# Side-chain variants of a minibinder against EngB

A surface that mixes nonpolar side chains, charged helices and open loops poses a chemical problem: a binder must cover the greasy parts without stranding polar groups away from water. The site considered here, on the probable GTP-binding protein EngB from Silvanigrellales, was such a surface. All structures and binding outcomes were computed, and none was measured.

Target sequence: MREIKLPNQDFILSLSEKKTPLRIDFICSGLKNSDLPPSSAPEFALVGRSNVGKSSLINFVGGQKQLARVSNTPGRTQTINLFSAEKGTFFLVDLPGYGYAESALTTQAHWEKEMQNFFEERTGLFAIFILIDIRRDIQPEDENLSRWFQKLGLKVICIQTKCDKVHKSKWQQLREIHAKKLALHPSQVITTSSDKKLGLNDIFKNISGMLDALEKDLEDEENDIPQ

Starting minibinder, 86 residues: MSMLALLIEAARRAARRARRLGVTDPETAMRLVRRAGRELMRELARRRGNGPAHVAPRKVQYERIANFARYLLENEGLQAFLDFGR

Predicted structure:
């Protein structure tokens, strides 16, 4: 099993304060875990329905369009795309979309079956960003998927996309509604707009917080618990 | 061992110990899960012939175990946790 290298504390702190894009490099595409290089650092996956703005979000985080150019393959629909962040300090994993596409049976349950081995075998995979258009109601498929990720021990964050399409006075209410329907706490919902460049630092603060939790020592909690 | 099997085994060990100790609060239950997770990661490292347990590569797996237990406790409650694996 390949060792997962954790970012140092200086990087984690700098990320929490960062307000400019990261360096993002496309690594490869695959259909399953064995098509990708072994995990070498923490991995954060992104999932969402078609047209939710997932590619725009990746480009927003990276500040460039190079990702779309290398990841756009005509005729292909359901690949896993691996991206390096900050020269391999952590990774973004672009997952196939879920929900209705070409088949009425492309349900959350079918998606889970296809992805189950990936989530069980991918050693660096720690967290999932579920992208939801801020204007859309949460469907049962979205809730079921959020709960399934949590049952797999994944950290789940909802990223609301396209927030510029909704008046600011509604944003807090919508965070609470979407969090509740996804079985998340409101603090697990980030409000963003790639078009208006809103929410970048909030994304980085969330990643920084998750990396910080991984960095902490596993050490000496036993002092309080009988053997 | 798959990630799912690791989550289940850690929860089973922690629940068994929690029942033996008469645990009545979720925070102590979580500490028992973290302990079980650490013990399990050390066992797996030893079985693969790795030397001393430098388990930094397994921190992701360890934290996923903790996240699973937190989900169980928050959504199904302490009694469901105590009964886990029976």
């Amino acid at each position: 099993m390949r060792e997962i290298k954790l970012p140092n504390q200086d990087f984690i702190l700098s990320l929490s304060e960062k307000k400019t894009p990261l360096r993002i490099d496309f690594i490869c595409s695959g259909l399953k875990n064995s098509d990708l290089p072994p995990s070498s650092a923490p991995e954060f996956a992104l999932v969402g329905r078609s047209n939710v703005g997932k590619s725009s979000l990746i480009n927003f985080v990276g500040g460039q369009k190079q990702l779309a150019r290398v990841s756009n393959t005509p005729g292909r629909t359901q690949t896993i795309n691996l991206f390096s962040a900050e020269k391999g300090t952590f990774f973004l994993v672009d997952l196939p979309g879920y929900g209705y596409a070409e088949s009425a049976l492309t349900t959350q349950a079918h998606w889970e079956k296809e992805m189950q081995n990936f989530f069980e075998e991918r050693t660096g995979l720690f967290a999932i960003f579920i992208l939801i258009d801020i204007r859309r109601d949460i469907q049962p498929e979205d809730e079921n998927l959020s709960r399934w990720f949590q049952k797999l021990g994944l950290k789940v964050i909802c990223i609301q996309t396209k927030c510029d399409k909704v008046h600011k006075s509604k944003w807090q209410q919508l965070r609470e509604i979407h969090a509740k329907k996804l079985a998340l706490h409101p603090s697990q919902v980030i409000t963003t707009s790639s078009d208006k460049k809103l929410g970048l630092n909030d994304i980085f603060k969330n990643i920084s917080g998750m990396l910080d939790a991984l960095e902490k020592d596993l050490e000496d909690e036993e002092n309080d618990i009988p053997q | 061992m798959s990630m799912l099997a690791l989550l289940i085994e850690a929860a089973r060990r922690a629940a068994r110990r929690a029942r033996r100790l008469g645990v009545t609060d979720p925070e102590t239950a979580m500490r028992l899960v973290r302990r079980a997770g650490r013990e399990l990661m050390r066992e797996l490292a030893r079985r693969r012939g790795n030397g001393p347990a430098h388990v930094a590569p397994r921190k992701v797996q360890y934290e996923r175990i903790a996240n699973f237990a937190r989900y169980l406790l928050e959504n199904e409650g302490l009694q469901a946790f105590l009964d886990f694996g029976r």

Binder helix 1 lay near target E120 and L152, helix 2 followed the target's acidic C-terminal stretch, and helix 3 crossed the loops bearing target F126 and G153. Each mutant was compared with its parent, the best design up to that point. Swaps always refer to binder residues.

## The acidic end of the target and the edge of the site

Following R38Y and F68T, the target was predicted to be bound less well than by the parent. Binder R38 had formed salt bridges with target E221 and E222, whereas the neutral tyrosine lay against L218 and hydrogen-bonded to E222. Binder T68 retained the phenylalanine's contact with target K151 and added hydrogen bonds to the K151 and G153 backbone. Neither swap could be blamed alone, and neither was kept.

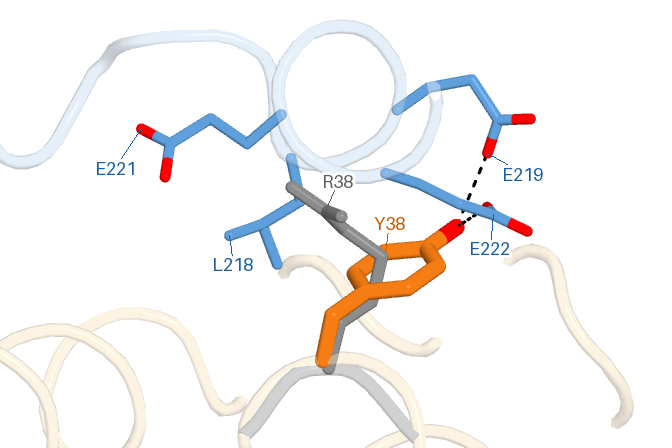
R38Y beside target L218, E221 and E222, with the old side chain in gray, the new one in orange and target residues in blue. In every panel, a dashed line is a polar contact in that particular model; the text follows the consensus of the predictions, so the two can differ.

Incorporating E63D was expected to reduce affinity. The binder's glutamate had rested against target F126 and L214. Aspartate, one methylene shorter, kept L214 and formed a salt bridge with target K155, but left F126, which binder R64 now touched. The new ion pair apparently did not repay the shorter reach, and E63 stayed.

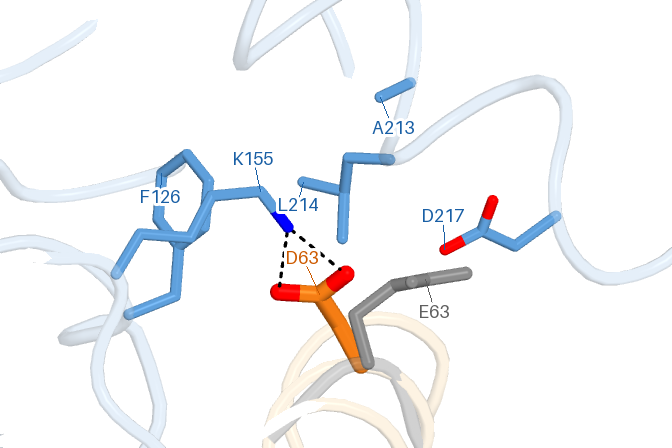
E63D among target F126, K155, L214 and D217.

Applied together, R38N and V55E were predicted to be detrimental to binding. Binder N38 only grazed target L218 and E221, without the arginine's salt bridges, while position 55 had no lasting contact before or after. Lost charge pairing may have contributed, but its effect could not be separated from that of the added glutamate. The starting design remained the parent.

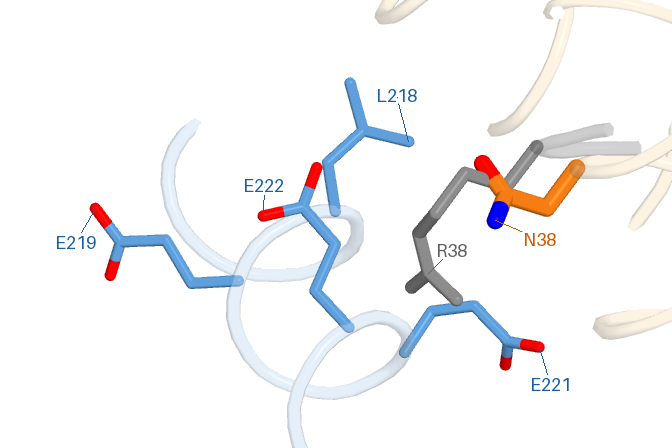
R38N near target L218, E221 and E222.

With R48E, the target was predicted to be bound far better than by the parent. Binder R48, on helix 2, had merely brushed target M1, and the glutamate made no persistent contact, so the contacts did not explain the gain. Charge reversal may have altered longer-range electrostatics or the binder's own fold. This mutant became the parent.

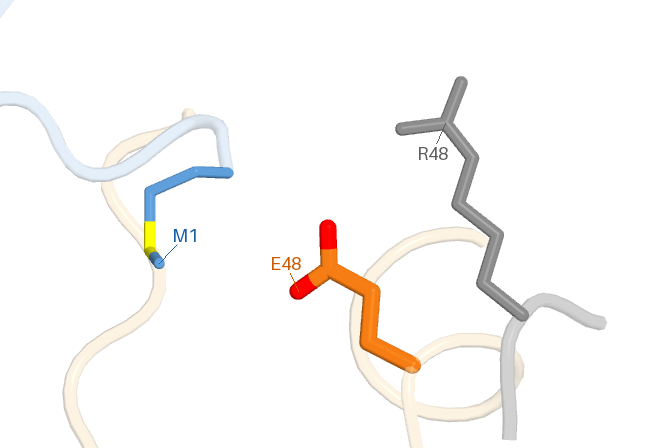
R48E shown with target M1.

## Helices 1 and 3 against the target's loops

Introducing L7R sharply reduced the predicted affinity. The leucine, on binder helix 1, had made a nonpolar contact with target L152. Arginine preserved that contact, adding a salt bridge to target E120 and hydrogen bonds to the K151 and L152 backbone, while binder E63 lost target F126. The new bonds looked favorable, but may not have covered the cost of removing water from a charged group. The swap was dropped.

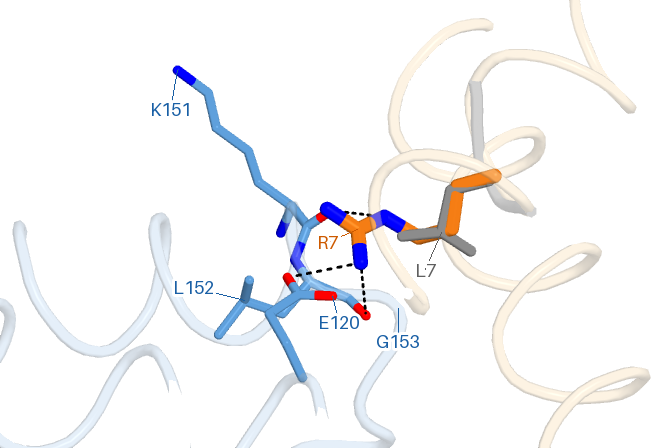
L7R beside target E120, K151, L152 and G153.

In this binder, F68N was predicted to be beneficial for binding. The phenylalanine on helix 3 had leaned against target K151, whereas asparagine hydrogen-bonded to that residue's backbone. Elsewhere, binder V55 and A56 gained contact with target L6, and binder L4 now bonded to target E120 backbone to backbone, although binder M3 lost E120. A compact amide plausibly suited the end of this target helix better than a bulky ring. F68N was carried forward with R48E.

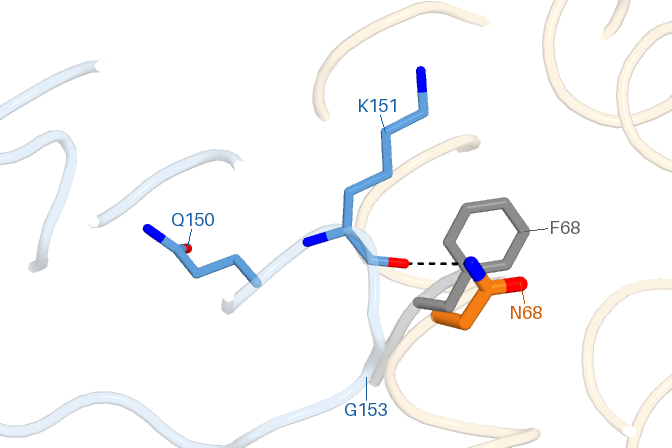
F68N next to target Q150, K151 and G153.

After L7S and A56T, modelled binding was far weaker than the parent's. Serine gave up the leucine's contact with target L152, and binder L4 lost its hold on target E120. Binder A56 had nestled against target L6, A41 and P42, but the branched threonine only skimmed target residues E3 to L6. Too little bulk at one position, too much at the other, or both could have been responsible. The parent was retained.

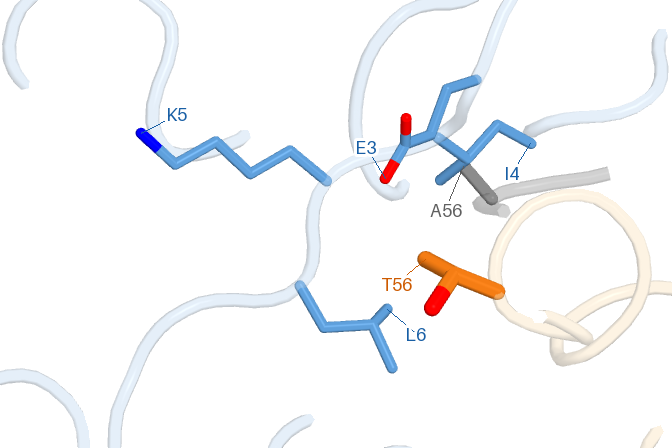
A56T near target E3, I4, K5 and L6, with the old binder laid onto the new pose.

Incorporating A56N and N68Q was expected to lower affinity greatly. Binder N56 left the alanine's niche and made only glancing contact with target L218, while binder L7 lost target L152. Binder Q68 still hydrogen-bonded to the target K151 backbone. As in the preceding mutant, crowding at position 56 was a reasonable but unisolated explanation. Both swaps were discarded.

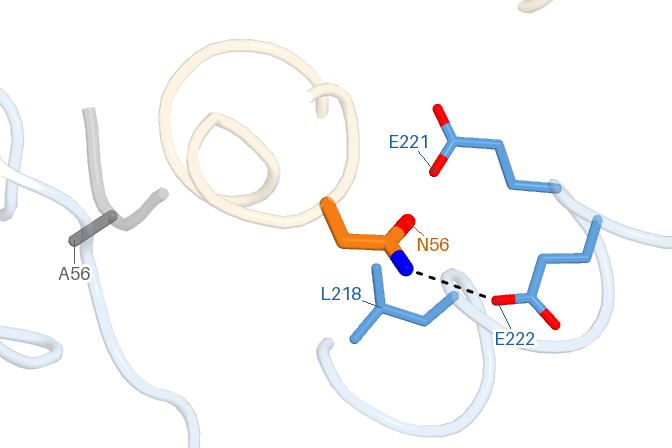
A56N near target L218, E221 and E222, with the old binder superimposed on the new pose.

R64M was predicted to be severely detrimental to binding. Binder R64 had hydrogen-bonded to the backbone of target F119, L125 and L152 while lying along G153 and L154. Methionine is also long and flexible, but cannot donate such bonds, which probably accounted for the loss. The mutant could not be placed reliably on the target, so its contacts were unknown. Arginine was kept.

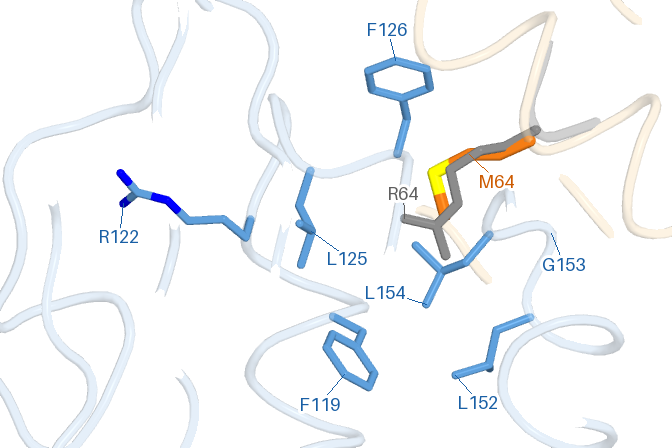
R64M with target F119, L125, L152, G153 and L154.

Following L4M and N67L, the target was expected to be bound much less well than by the parent. Binder M4 still touched target E120 but lacked the hydrogen bond between their backbones. Binder L67 lay against target G153 and K155, yet its hydrocarbon side chain could not replace the asparagine's bond to the G153 backbone. A salt bridge from binder R34 to target E221 also disappeared. These polar losses may have mattered, though the swaps were not tested separately. Neither was adopted.

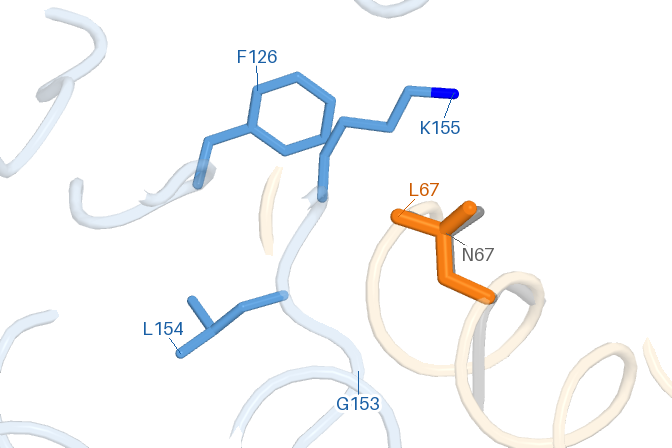
N67L beside target F126, G153, L154 and K155.

## Along helices 2 and 3

Introducing R31Y reduced the computed affinity. Both side chains lay against target I225, but in the mutant, binder L32 lost that residue, and binder V55 and A56 lost target L6 and A41, respectively. The rigid ring may have disturbed the binder's seating, or the positive charge may have been useful near the acidic tail. The parent was unchanged.

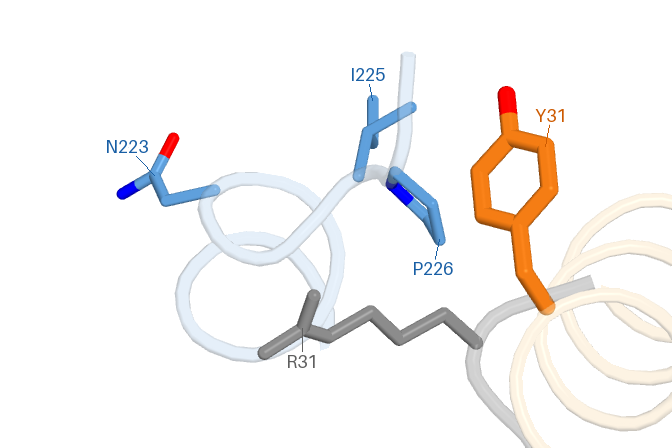
R31Y alongside target N223, I225 and P226.

Applied to the same parent, R64K was predicted to be strongly detrimental. Lysine kept the positive charge, the bond to the target L125 backbone and the contact with G153, but lost the bonds to F119 and L152. Together with R64M, this suggested that neither length nor charge sufficed. Arginine's broad, planar guanidinium can bridge separate backbone carbonyls in a way that a compact ammonium group apparently could not reproduce here. R64 again stayed.

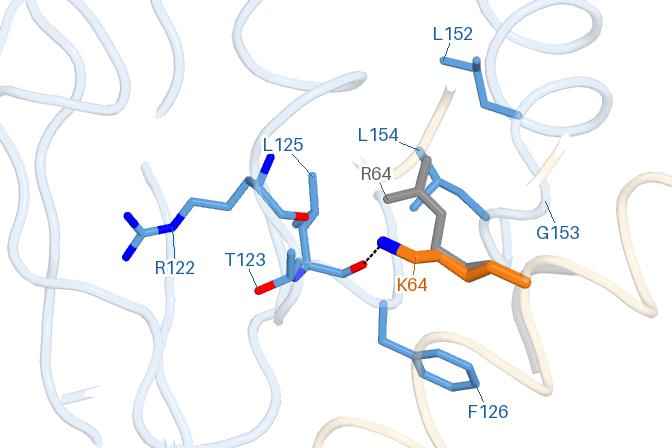
R64K among target R122, L125, L152 and G153.

With R38K and P57V, the target was predicted to be bound better than by the parent. Binder R38, which in this parent touched target L218 and paired with E222, gave way to a lysine that scarcely reached E221. Binder P57 had only brushed target S39 and T123, whereas valine settled against S39, S40 and T123. Binder M3 and A53 gained target T123 and S40, respectively, while binder R31 and L32 released target I225. Closer packing against the loops may have outweighed a looser hold on the tail, although neither swap could be credited alone. Both were carried forward.

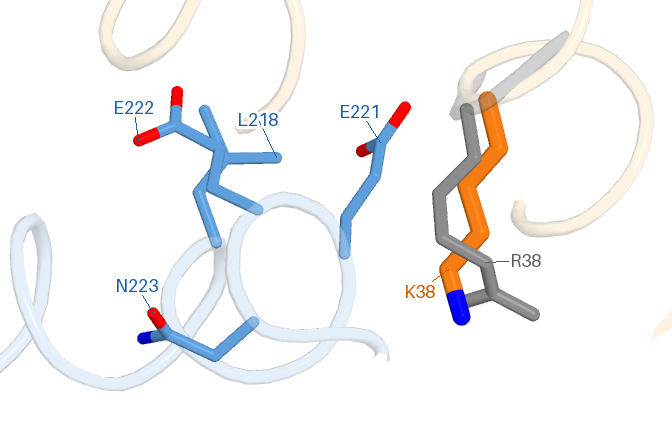
R38K near target L218, E221, E222 and N223.

Incorporating Q61N left the predicted affinity about the same. The binder's glutamine had rested against target T123, and the shorter asparagine hydrogen-bonded to its backbone instead, while binder L72 gained contact with target K151. The exchange appeared to be roughly even, and the parent kept Q61.

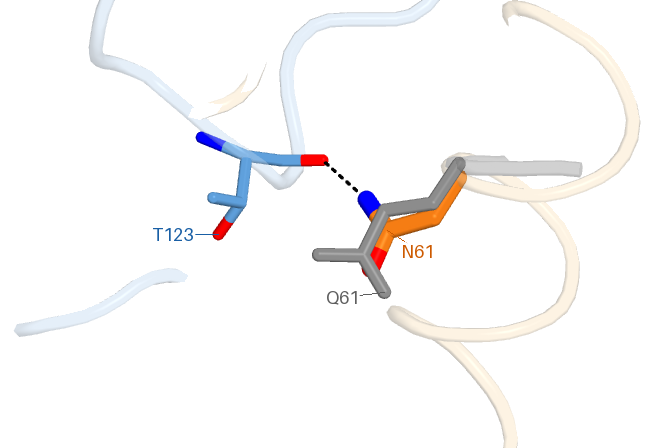
Q61N beside target T123.

Y71Q was predicted to be highly detrimental to binding. The binder's tyrosine had covered target Q150 and K151, but glutamine reached only Q150. The binder shifted on the target, losing the salt bridge from its E76 to target K151 and the contact from its S2 to target E121. The broad aromatic ring probably helped to seat this end of helix 3, and the swap was not kept.

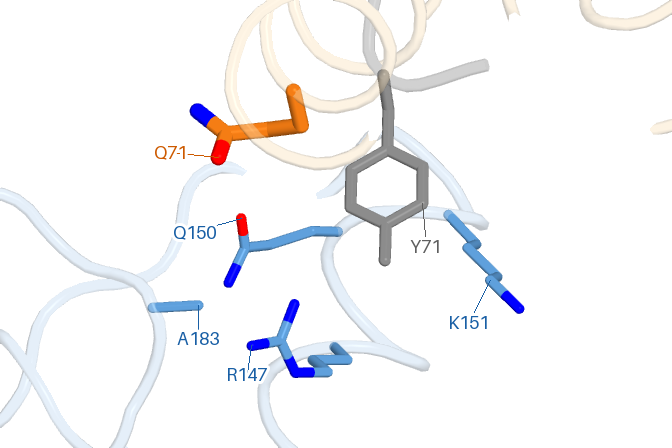
Y71Q with target R147, Q150 and K151.

## The interface as a whole

The best design overall carried R38K, R48E, P57V and F68N. It was predicted to bind far better than the start, and its interface was modelled with confidence.

Final sequence: MSMLALLIEAARRAARRARRLGVTDPETAMRLVRRAGKELMRELARREGNGPAHVAVRKVQYERIANNARYLLENEGLQAFLDFGR

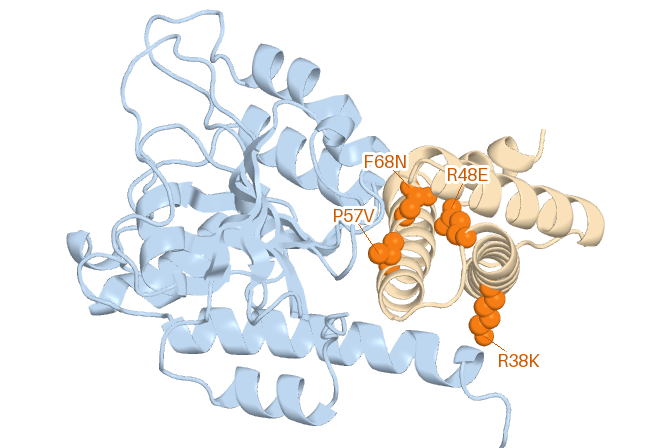
The whole final complex, with the target in pale blue, the binder in pale orange and side chains that differ from the start as orange spheres.

The predictions favored a binder whose helix 3 supplied hydrogen bonds to the target's backbone, with close packing around them. Single swaps supported arginine at binder position 64, asparagine over phenylalanine at 68, an aromatic ring at 71, glutamate over aspartate at 63, nonpolar leucine at 7 and arginine over tyrosine at 31. Glutamate at 48 was strongly favored for reasons the contacts did not reveal, while position 61 accepted either amide. Paired swaps gave more tentative support to leucine at 4, a small alanine at 56, asparagine at 67, and valine at 57 together with lysine at 38.

The predictions argued against replacing binder R64, even with lysine, against removing the ring at 71 or placing arginine at 7, and probably against enlarging position 56. New salt bridges were a poor guide on their own: those formed at binder positions 7 and 63 accompanied weaker predicted binding, and the best design did without one at 38.